Editing a minibinder against an Arm DNA-binding domain-containing protein

Target, an Arm DNA-binding domain-containing protein from Sphingobacteriaceae: MMKTNFSLLFYLKKQKNYIRGNTPIYMRITVDGKRAEIATSRDCNPSRWSKRSSRLIGTKEDVKMLNSYLDQLQSSVYQAHQELVNFGIGITSEAIKCRYLGKMDGSHTLQEIISPFLIKIKVP

Starting binder, 65 residues: SDRVRAFFARLAKRDSRLYNLLLEVMERSPGERERIKGIAAQVDSEEEFERAMREAERVAREFLQ

This is the structural model for those sequences.
Amino acid sequence: MMKTNFSLLFYLKKQKNYIRGNTPIYMRITVDGKRAEIATSRDCNPSRWSKRSSRLIGTKEDVKMLNSYLDQLQSSVYQAHQELVNFGIGITSEAIKCRYLGKMDGSHTLQEIISPFLIKIKVP
Amino acid sequence: SDRVRAFFARLAKRDSRLYNLLLEVMERSPGERERIKGIAAQVDSEEEFERAMREAERVAREFLQ
């Protein structure tokens, strides 16, 4: 029961007036009923999407590549969650999102420390 | 502790860059992890929160040098 409070869902974010064409794929982090959404920077045709599996249907190479990409994103979100668990610093959907995005932008954070000409230093 | 959790929840909203910097340091160093959590545990007011942010940042930057 401990993990029933954390879940990750991939879904298609259709516009209200959608008629046809590709739709952006999003992922949603839910913790204790609170949601945080992240764009995957990918889209697909809804006819190729399975709500049941939260993945694309089919065996073509582009489908396999996209599903593999979504698997990688899922792994990264799960890793961010595990870090928060290990640190004992509290787990919320926004904290997981914040950490996930920060790991994606990790070189930018280090660049701010190592390279003074790129850093905006906040001092009292 | 409740103060530590409150500090990091507040920090994630206030300054996501510092939040991630601290977590990166905490992942790399158990010693710095406890030091940073100790700083967070002392926070009971807005003035203390601001001071703790600056001190935690200083600790993290020193570790990464």
């Amino acid at each position: 029961m401990m993990k029933t409070n954390f879940s990750l869902l991939f879904y298609l974010k259709k516009q209200k007036n959608y008629i046809r064409g590709n739709t952006p794929i999003y992922m949603r982090i839910t913790v204790d009923g609170k949601r945080a959404e992240i764009a995957t920077s990918r889209d697909c045709n809804p006819s190729r999407w399975s709500k049941r599996s939260s993945r694309l249907i089919g065996t073509k190479e582009d489908v396999k590549m996209l599903n593999s990409y979504l698997d990688q994103l899922q792994s990264s979100v799960y890793q961010a969650h595990q870090e928060l668990v290990n640190f004992g610093i509290g787990i919320t959907s926004e904290a997981i999102k914040c950490r996930y995005l920060g790991k994606m932008d990790g070189s930018h954070t280090l660049q701010e420390i190592i390279s003074p000409f790129l850093i905006k230093i906040k001092v009292p | 502790s409740d103060r530590v959790r409150a500090f990091f929840a507040r920090l994630a909203k206030r300054d996501s860059r510092l939040y991630n910097l601290l977590l990166e340091v905490m992942e790399r160093s158990p010693g710095e992890r406890e030091r940073i959590k100790g700083i967070a545990a002392q926070v009971d007011s807005e003035e203390e929160f601001e001071r703790a942010m600056r001190e935690a940042e200083r600790v993290a930057r020193e570790f990464l040098q």

The site consists of two target helices and the loop between them. Target Phe87 and Ile89 offer a hydrophobic patch, which the binder covers with Arg5, Phe8, Leu23, Met26 and Arg33. Next to it, target Cys98 and Arg99 meet the binder's second helix through Tyr19, Asn20, Leu23, Glu24 and Glu27.

All structures and binding effects here are predictions from modelled interfaces, not measurements. Each candidate is made from, and compared with, the best design so far, which I call the reference.

1. With R17Q, the binder is predicted to hold the target less firmly. Binder Arg17, in helix 2, only grazes target His108, and Gln17 keeps no lasting contact. Binder Ala12 now meets target Cys98, without making up the difference. Losing the positive charge may matter, but so faint a contact explains little. The starting design remains the reference.

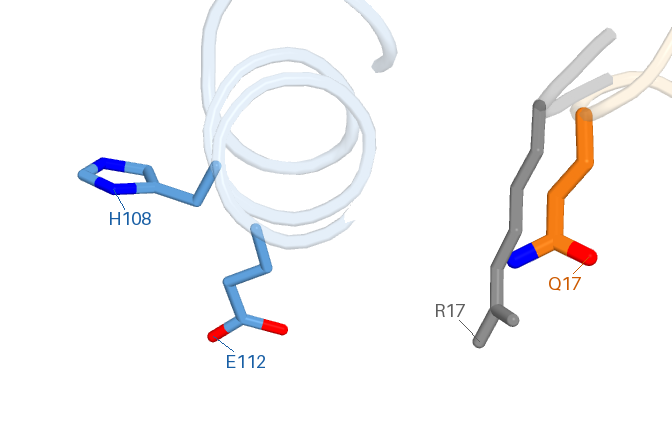
R17Q near target His108 and Glu112, with the old side chain in gray, the new one in orange and target residues in blue. The close-ups each come from a single predicted structure, whose polar contacts are dashed; the description keeps to bonds found in a majority of the models.

2. If L64D were made, binding would probably be compromised. Binder Leu64, in helix 4, brushes target Leu110 and Ile113, whereas Asp64 has no stable partner. Binder Ala12 again picks up target Cys98. A short, charged side chain is plausibly a poor neighbour for these greasy residues, even at the fringe of the interface. Leu64 stays.

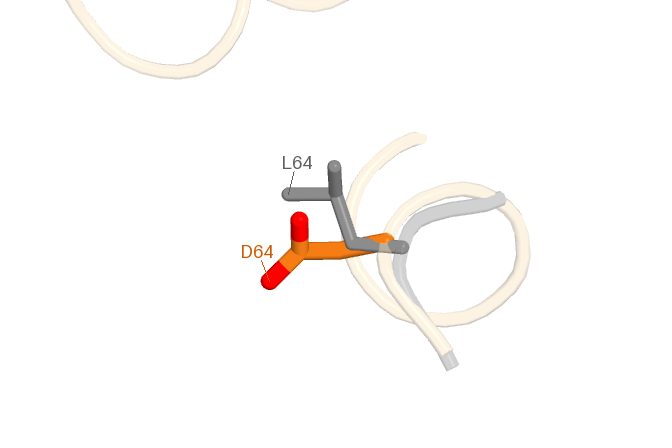
L64D, with the old binder laid onto the new pose and no target residue near enough to draw.

3. Swap in R5H/R54F and the design ends up a stronger binder in the prediction. In helix 1, His5 keeps the packing that Arg5 has against target Ile89 and Gly90, and adds a hydrogen bond to the backbone of target Gly88. Position 54, in helix 4, has no persistent target contact as either residue. Elsewhere, binder Val4 and Lys37 settle against target Ile89, and binder Ala12 against target Cys98. The edits arrive together, so neither can claim the gain alone. Both go into the new reference.

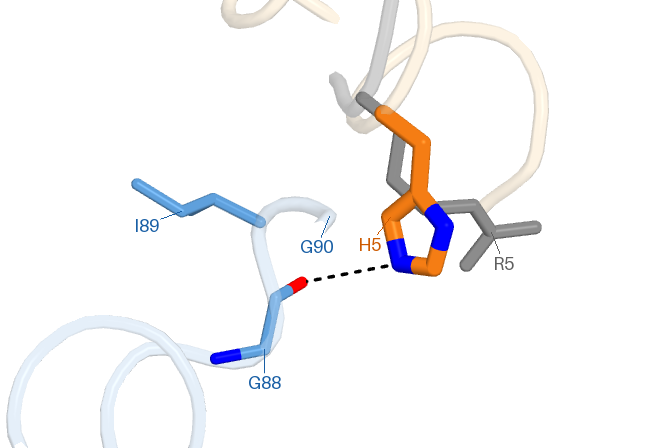
R5H beside target Gly88, Ile89 and Gly90.

4. Computed for A12M: tighter binding to the target. Binder Ala12, in helix 1, lies against target Ala95 and Cys98, and Met12 keeps these while reaching target Glu94. The longer, flexible side chain probably covers more of this helix face, which seems to outweigh the lost packing between binder Lys37 and target Ile89. Met12 is carried forward.

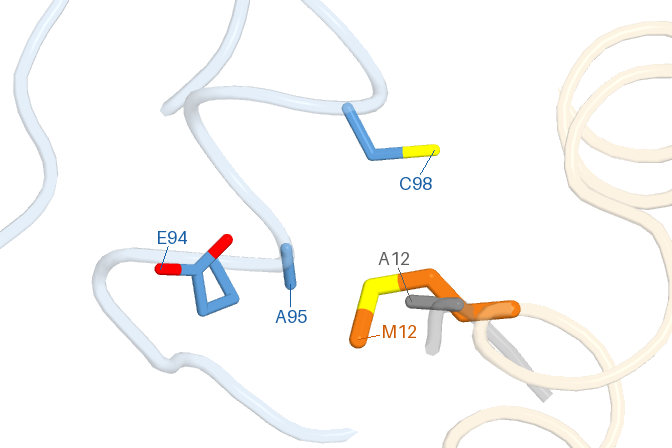
A12M with target Glu94, Ala95 and Cys98.

5. Within the binder, the E24Q change leaves predicted affinity about the same. Binder Glu24, in helix 2, forms a salt bridge with target Arg99, while neutral Gln24 hardly reaches it. That particular bridge apparently adds little, perhaps because the attraction only just repays the cost of stripping water from the charges. The reference keeps Glu24.

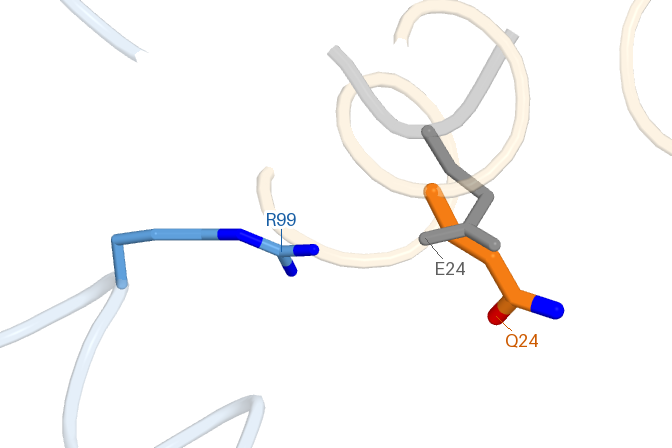
E24Q next to target Arg99.

6. Y19E, applied to the reference, is expected to yield a far looser binder. Binder Tyr19, in helix 2, rests on target Cys98. With Glu19 there is no reliable binding pose, so there are no new contacts to read. My inference is that a carboxylate cannot replace an aromatic ring on this largely nonpolar surface. The edit is dropped.

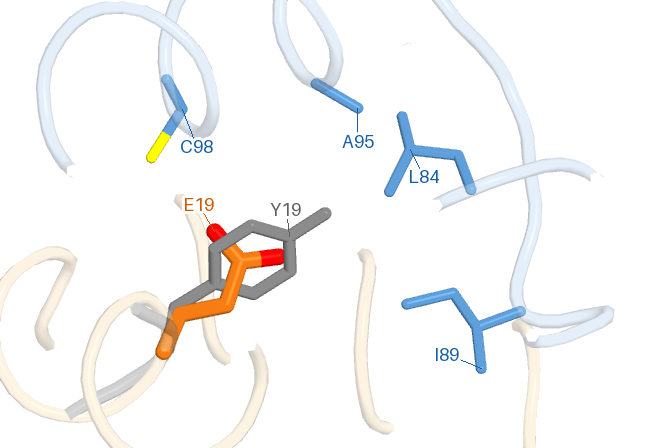
Y19E laid onto the earlier design's pose, with target Leu84, Ile89, Ala95 and Cys98.

7. With F8M/R33K, the modelled binder holds the target much less firmly. In helix 1, Met8 still contacts target Ile89, as Phe8 does. In helix 3, Arg33 lies against target Phe87, but Lys33 only skims that ring and target Asn86. Lysine lacks the flat guanidinium group that suits an aromatic face, and methionine lacks the rigid ring of phenylalanine. Either loss, or both, could be responsible, and neither edit is kept.

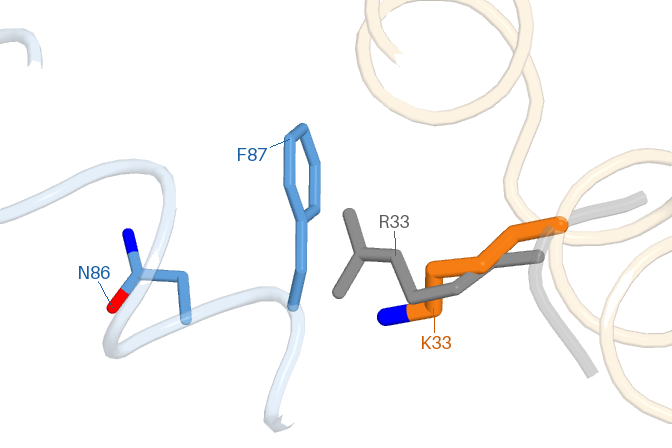
R33K beside target Asn86 and Phe87.

8. If H5R were made, binding would probably be more or less untouched. Restoring binder Arg5 gives up the hydrogen bond to target Gly88 but retains the packing with target Ile89 and Gly90. That bond therefore looks dispensable here, which cautions against using it to explain candidate 3. His5 stays in the reference.

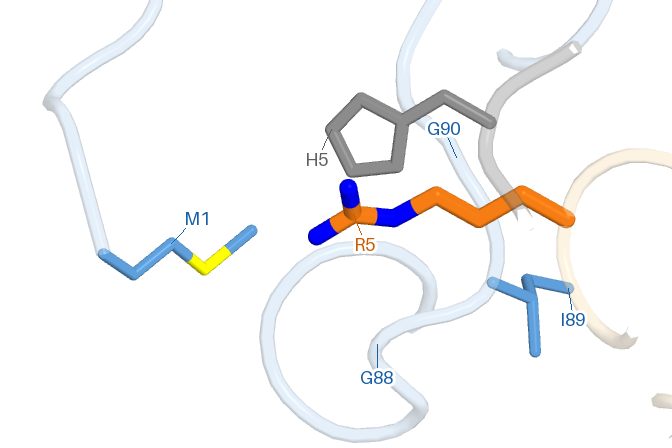
H5R with target Met1, Gly88, Ile89 and Gly90.

9. Swap in K37E and the predicted result is a weaker binder. Binder Lys37, in helix 3, donates a hydrogen bond to the backbone of target Phe87. Glu37 makes only glancing contact there, and binder Glu27 also loses its packing against that residue. A carboxylate cannot donate to a backbone carbonyl, which is a likely reason for the decline. Lys37 is retained.

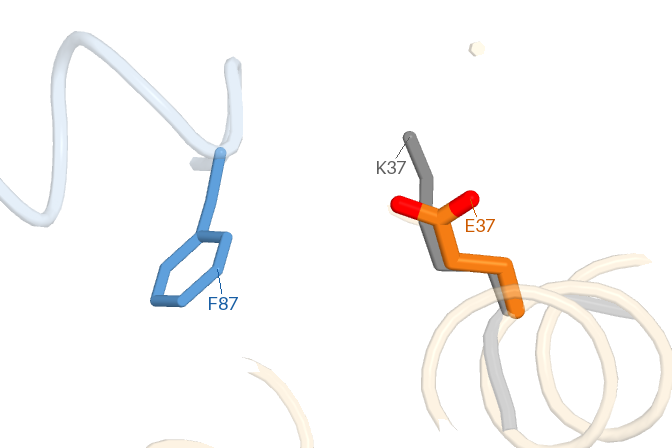
K37E near target Phe87, with the old binder laid onto the new pose.

10. Computed for N20T/E27T: much weaker binding. Both positions are in helix 2. Binder Asn20 hydrogen-bonds to the backbone of target Cys98 and to target Arg99, while Thr20 merely sits against target Gly102 and Thr109. Binder Glu27 touches target Phe87 and the like-charged Glu83, and Thr27 trades those contacts for a hydrogen bond to target Arg99. I suspect the lost asparagine network, but the pair does not isolate it. Both edits are discarded.

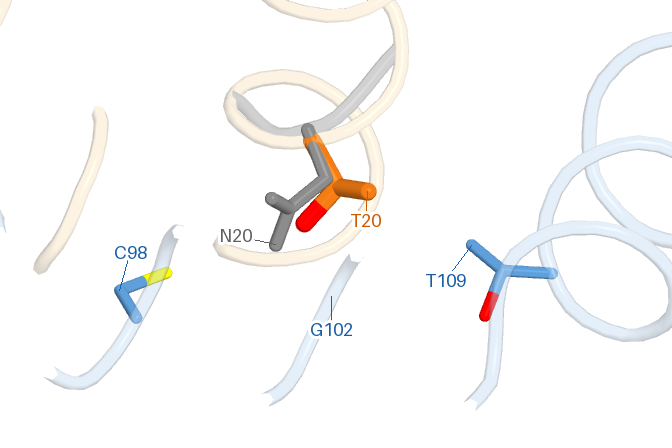
N20T with target Cys98, Gly102 and Thr109, the old binder laid onto the new pose.

11. The M12Y change sharply decreases the binder's predicted affinity. Binder Met12 fits against target Glu94, Ala95 and Cys98, whereas the Tyr12 variant cannot be placed with any certainty. Since methionine beats alanine here, extra size seems useful only while the side chain can adapt to the surface, and a broad, rigid ring probably cannot. Met12 stays.

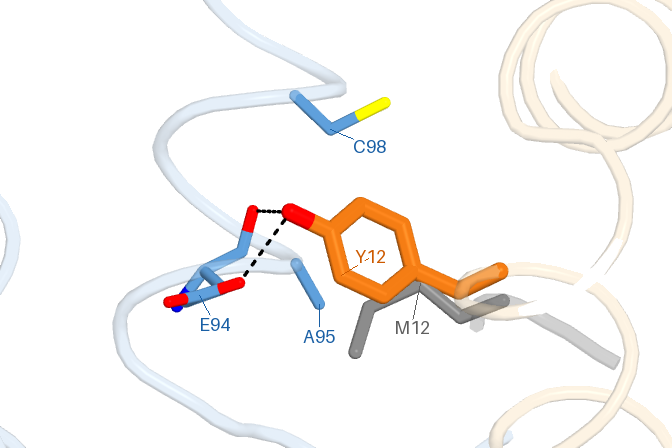
M12Y with target Glu94, Ala95 and Cys98.

12. L23K, applied to the reference, yields a far looser binder in the calculation. Binder Leu23, in helix 2, nestles among target Phe87, Ile89 and Arg99, linking the two halves of the site. The Lys23 variant has no dependable pose. It would presumably bury a charge in a hydrophobic spot, right beside a positive target residue. Leu23 is kept.

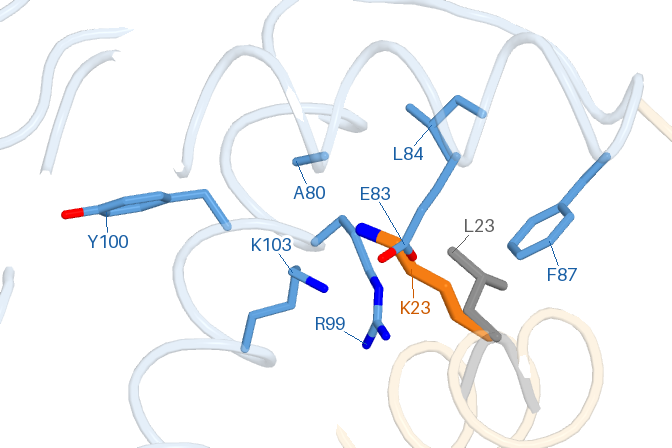
L23K laid onto the earlier design's pose, with target residues including Leu84, Phe87 and Arg99.

13. With E24D, the binder is predicted to hold the target more firmly. Binder Asp24 forms a salt bridge with target Arg99 just as Glu24 does, so the contacts alone do not explain the gain. Given that glutamine matches glutamate, charge is not the whole story; the shorter side chain may make the bridge with better geometry or less loss of freedom. Asp24 joins the reference.

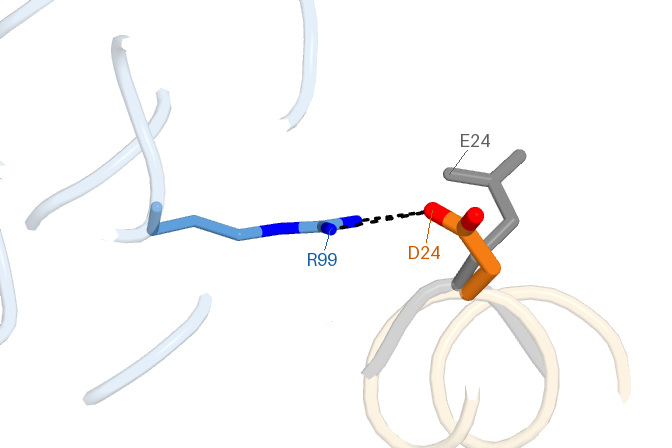
E24D next to target Arg99.

14. If Y19W were made, binding would probably stay much as it is. Binder Tyr19 contacts target Cys98, and the larger Trp19 also spreads over target Leu84, Ala95 and Arg99. Set beside the glutamate result, this suggests that either aromatic ring supplies what the position needs, and that wider contact need not pay. The reference keeps Tyr19.

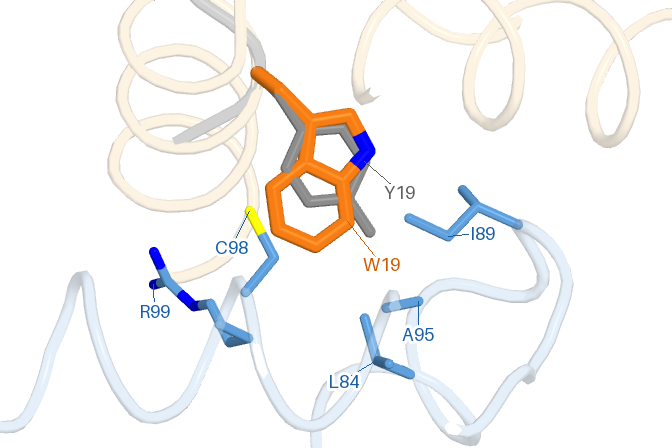
Y19W with target Leu84, Ile89, Ala95, Cys98 and Arg99, the old binder laid onto the new pose.

15. Swap in N20R/L23A and the design ends up a far weaker predicted binder. No trustworthy pose emerges. The edits remove both the Asn20 amide that bonds to target Cys98 and Arg99 and the Leu23 bulk that meets target Phe87, Ile89 and Arg99. Either could plausibly unseat helix 2, and their shares cannot be separated. Neither is carried forward.

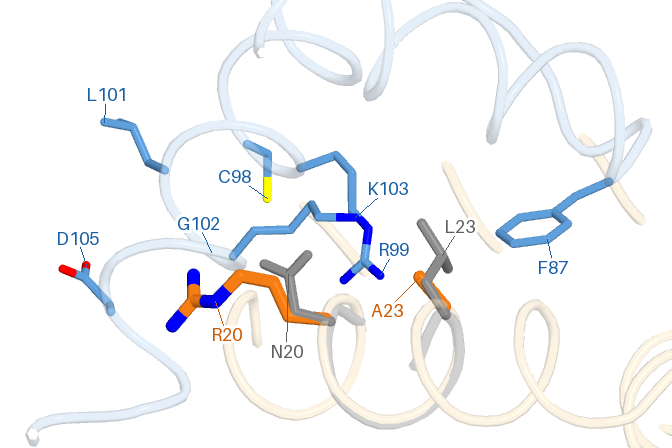
N20R/L23A laid onto the earlier design's pose, with target residues including Phe87, Cys98, Arg99 and Gly102.

16. Computed for H5R/E27A: essentially unaltered binding. Binder Arg5 again keeps the loop packing without the hydrogen bond to target Gly88, and binder Val4 loses contact with target Ile89. Ala27 gives up the salt bridges that Glu27 makes with target Arg99 and Lys103, and only lightly touches target Glu83 and Phe87. It also removes a negative charge near Glu83, so lost attraction and relieved repulsion may cancel. The reference is unchanged.

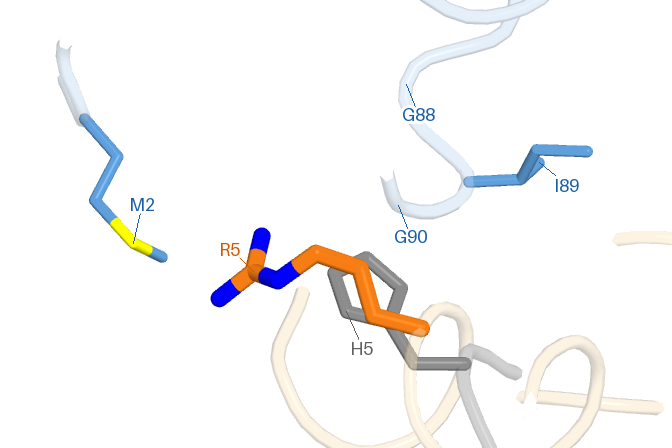
H5R with target Met2, Gly88, Ile89 and Gly90.

The best design is candidate 13, which carries R5H/A12M/E24D/R54F. It is predicted to bind far better than the starting design, and its interface is modelled with confidence.

Final sequence: SDRVHAFFARLMKRDSRLYNLLLDVMERSPGERERIKGIAAQVDSEEEFERAMFEAERVAREFLQ

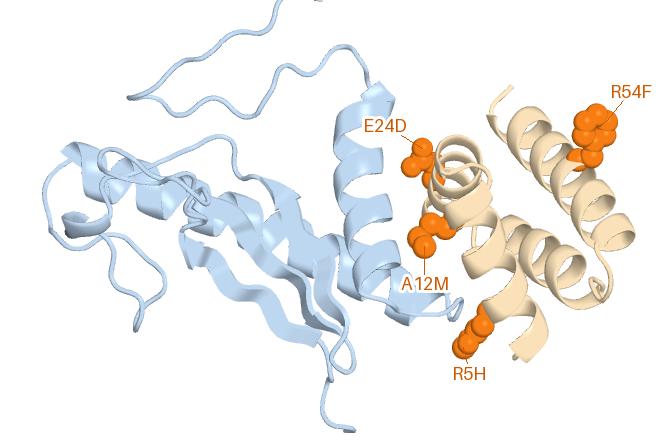
The whole final complex, with the target in pale blue, the binder in pale orange and the side chains that differ from the start as orange spheres.

For this target, the predictions favor a binder that covers target Phe87, Ile89, Ala95 and Cys98 with well-fitted, mostly nonpolar side chains. That means leucine at binder position 23, tyrosine or tryptophan at 19, and flexible methionine at 12, with Val4, Phe8 and Met26 completing the modelled patch. Around it, they favor aspartate at 24 facing target Arg99, lysine at 37 donating to the backbone of target Phe87, and leaving Asn20 and Arg33 in place. The evidence for those last two, as for Phe8, comes only from paired edits.

Binder position 5 accepts histidine or arginine, and position 27 tolerates alanine, at least alongside Arg5. The predictions argue against glutamate at 19 or 37, lysine at 23 and tyrosine at 12. They also favor keeping Arg17 and Leu64, so a residue with only faint target contact should not be assumed free to change.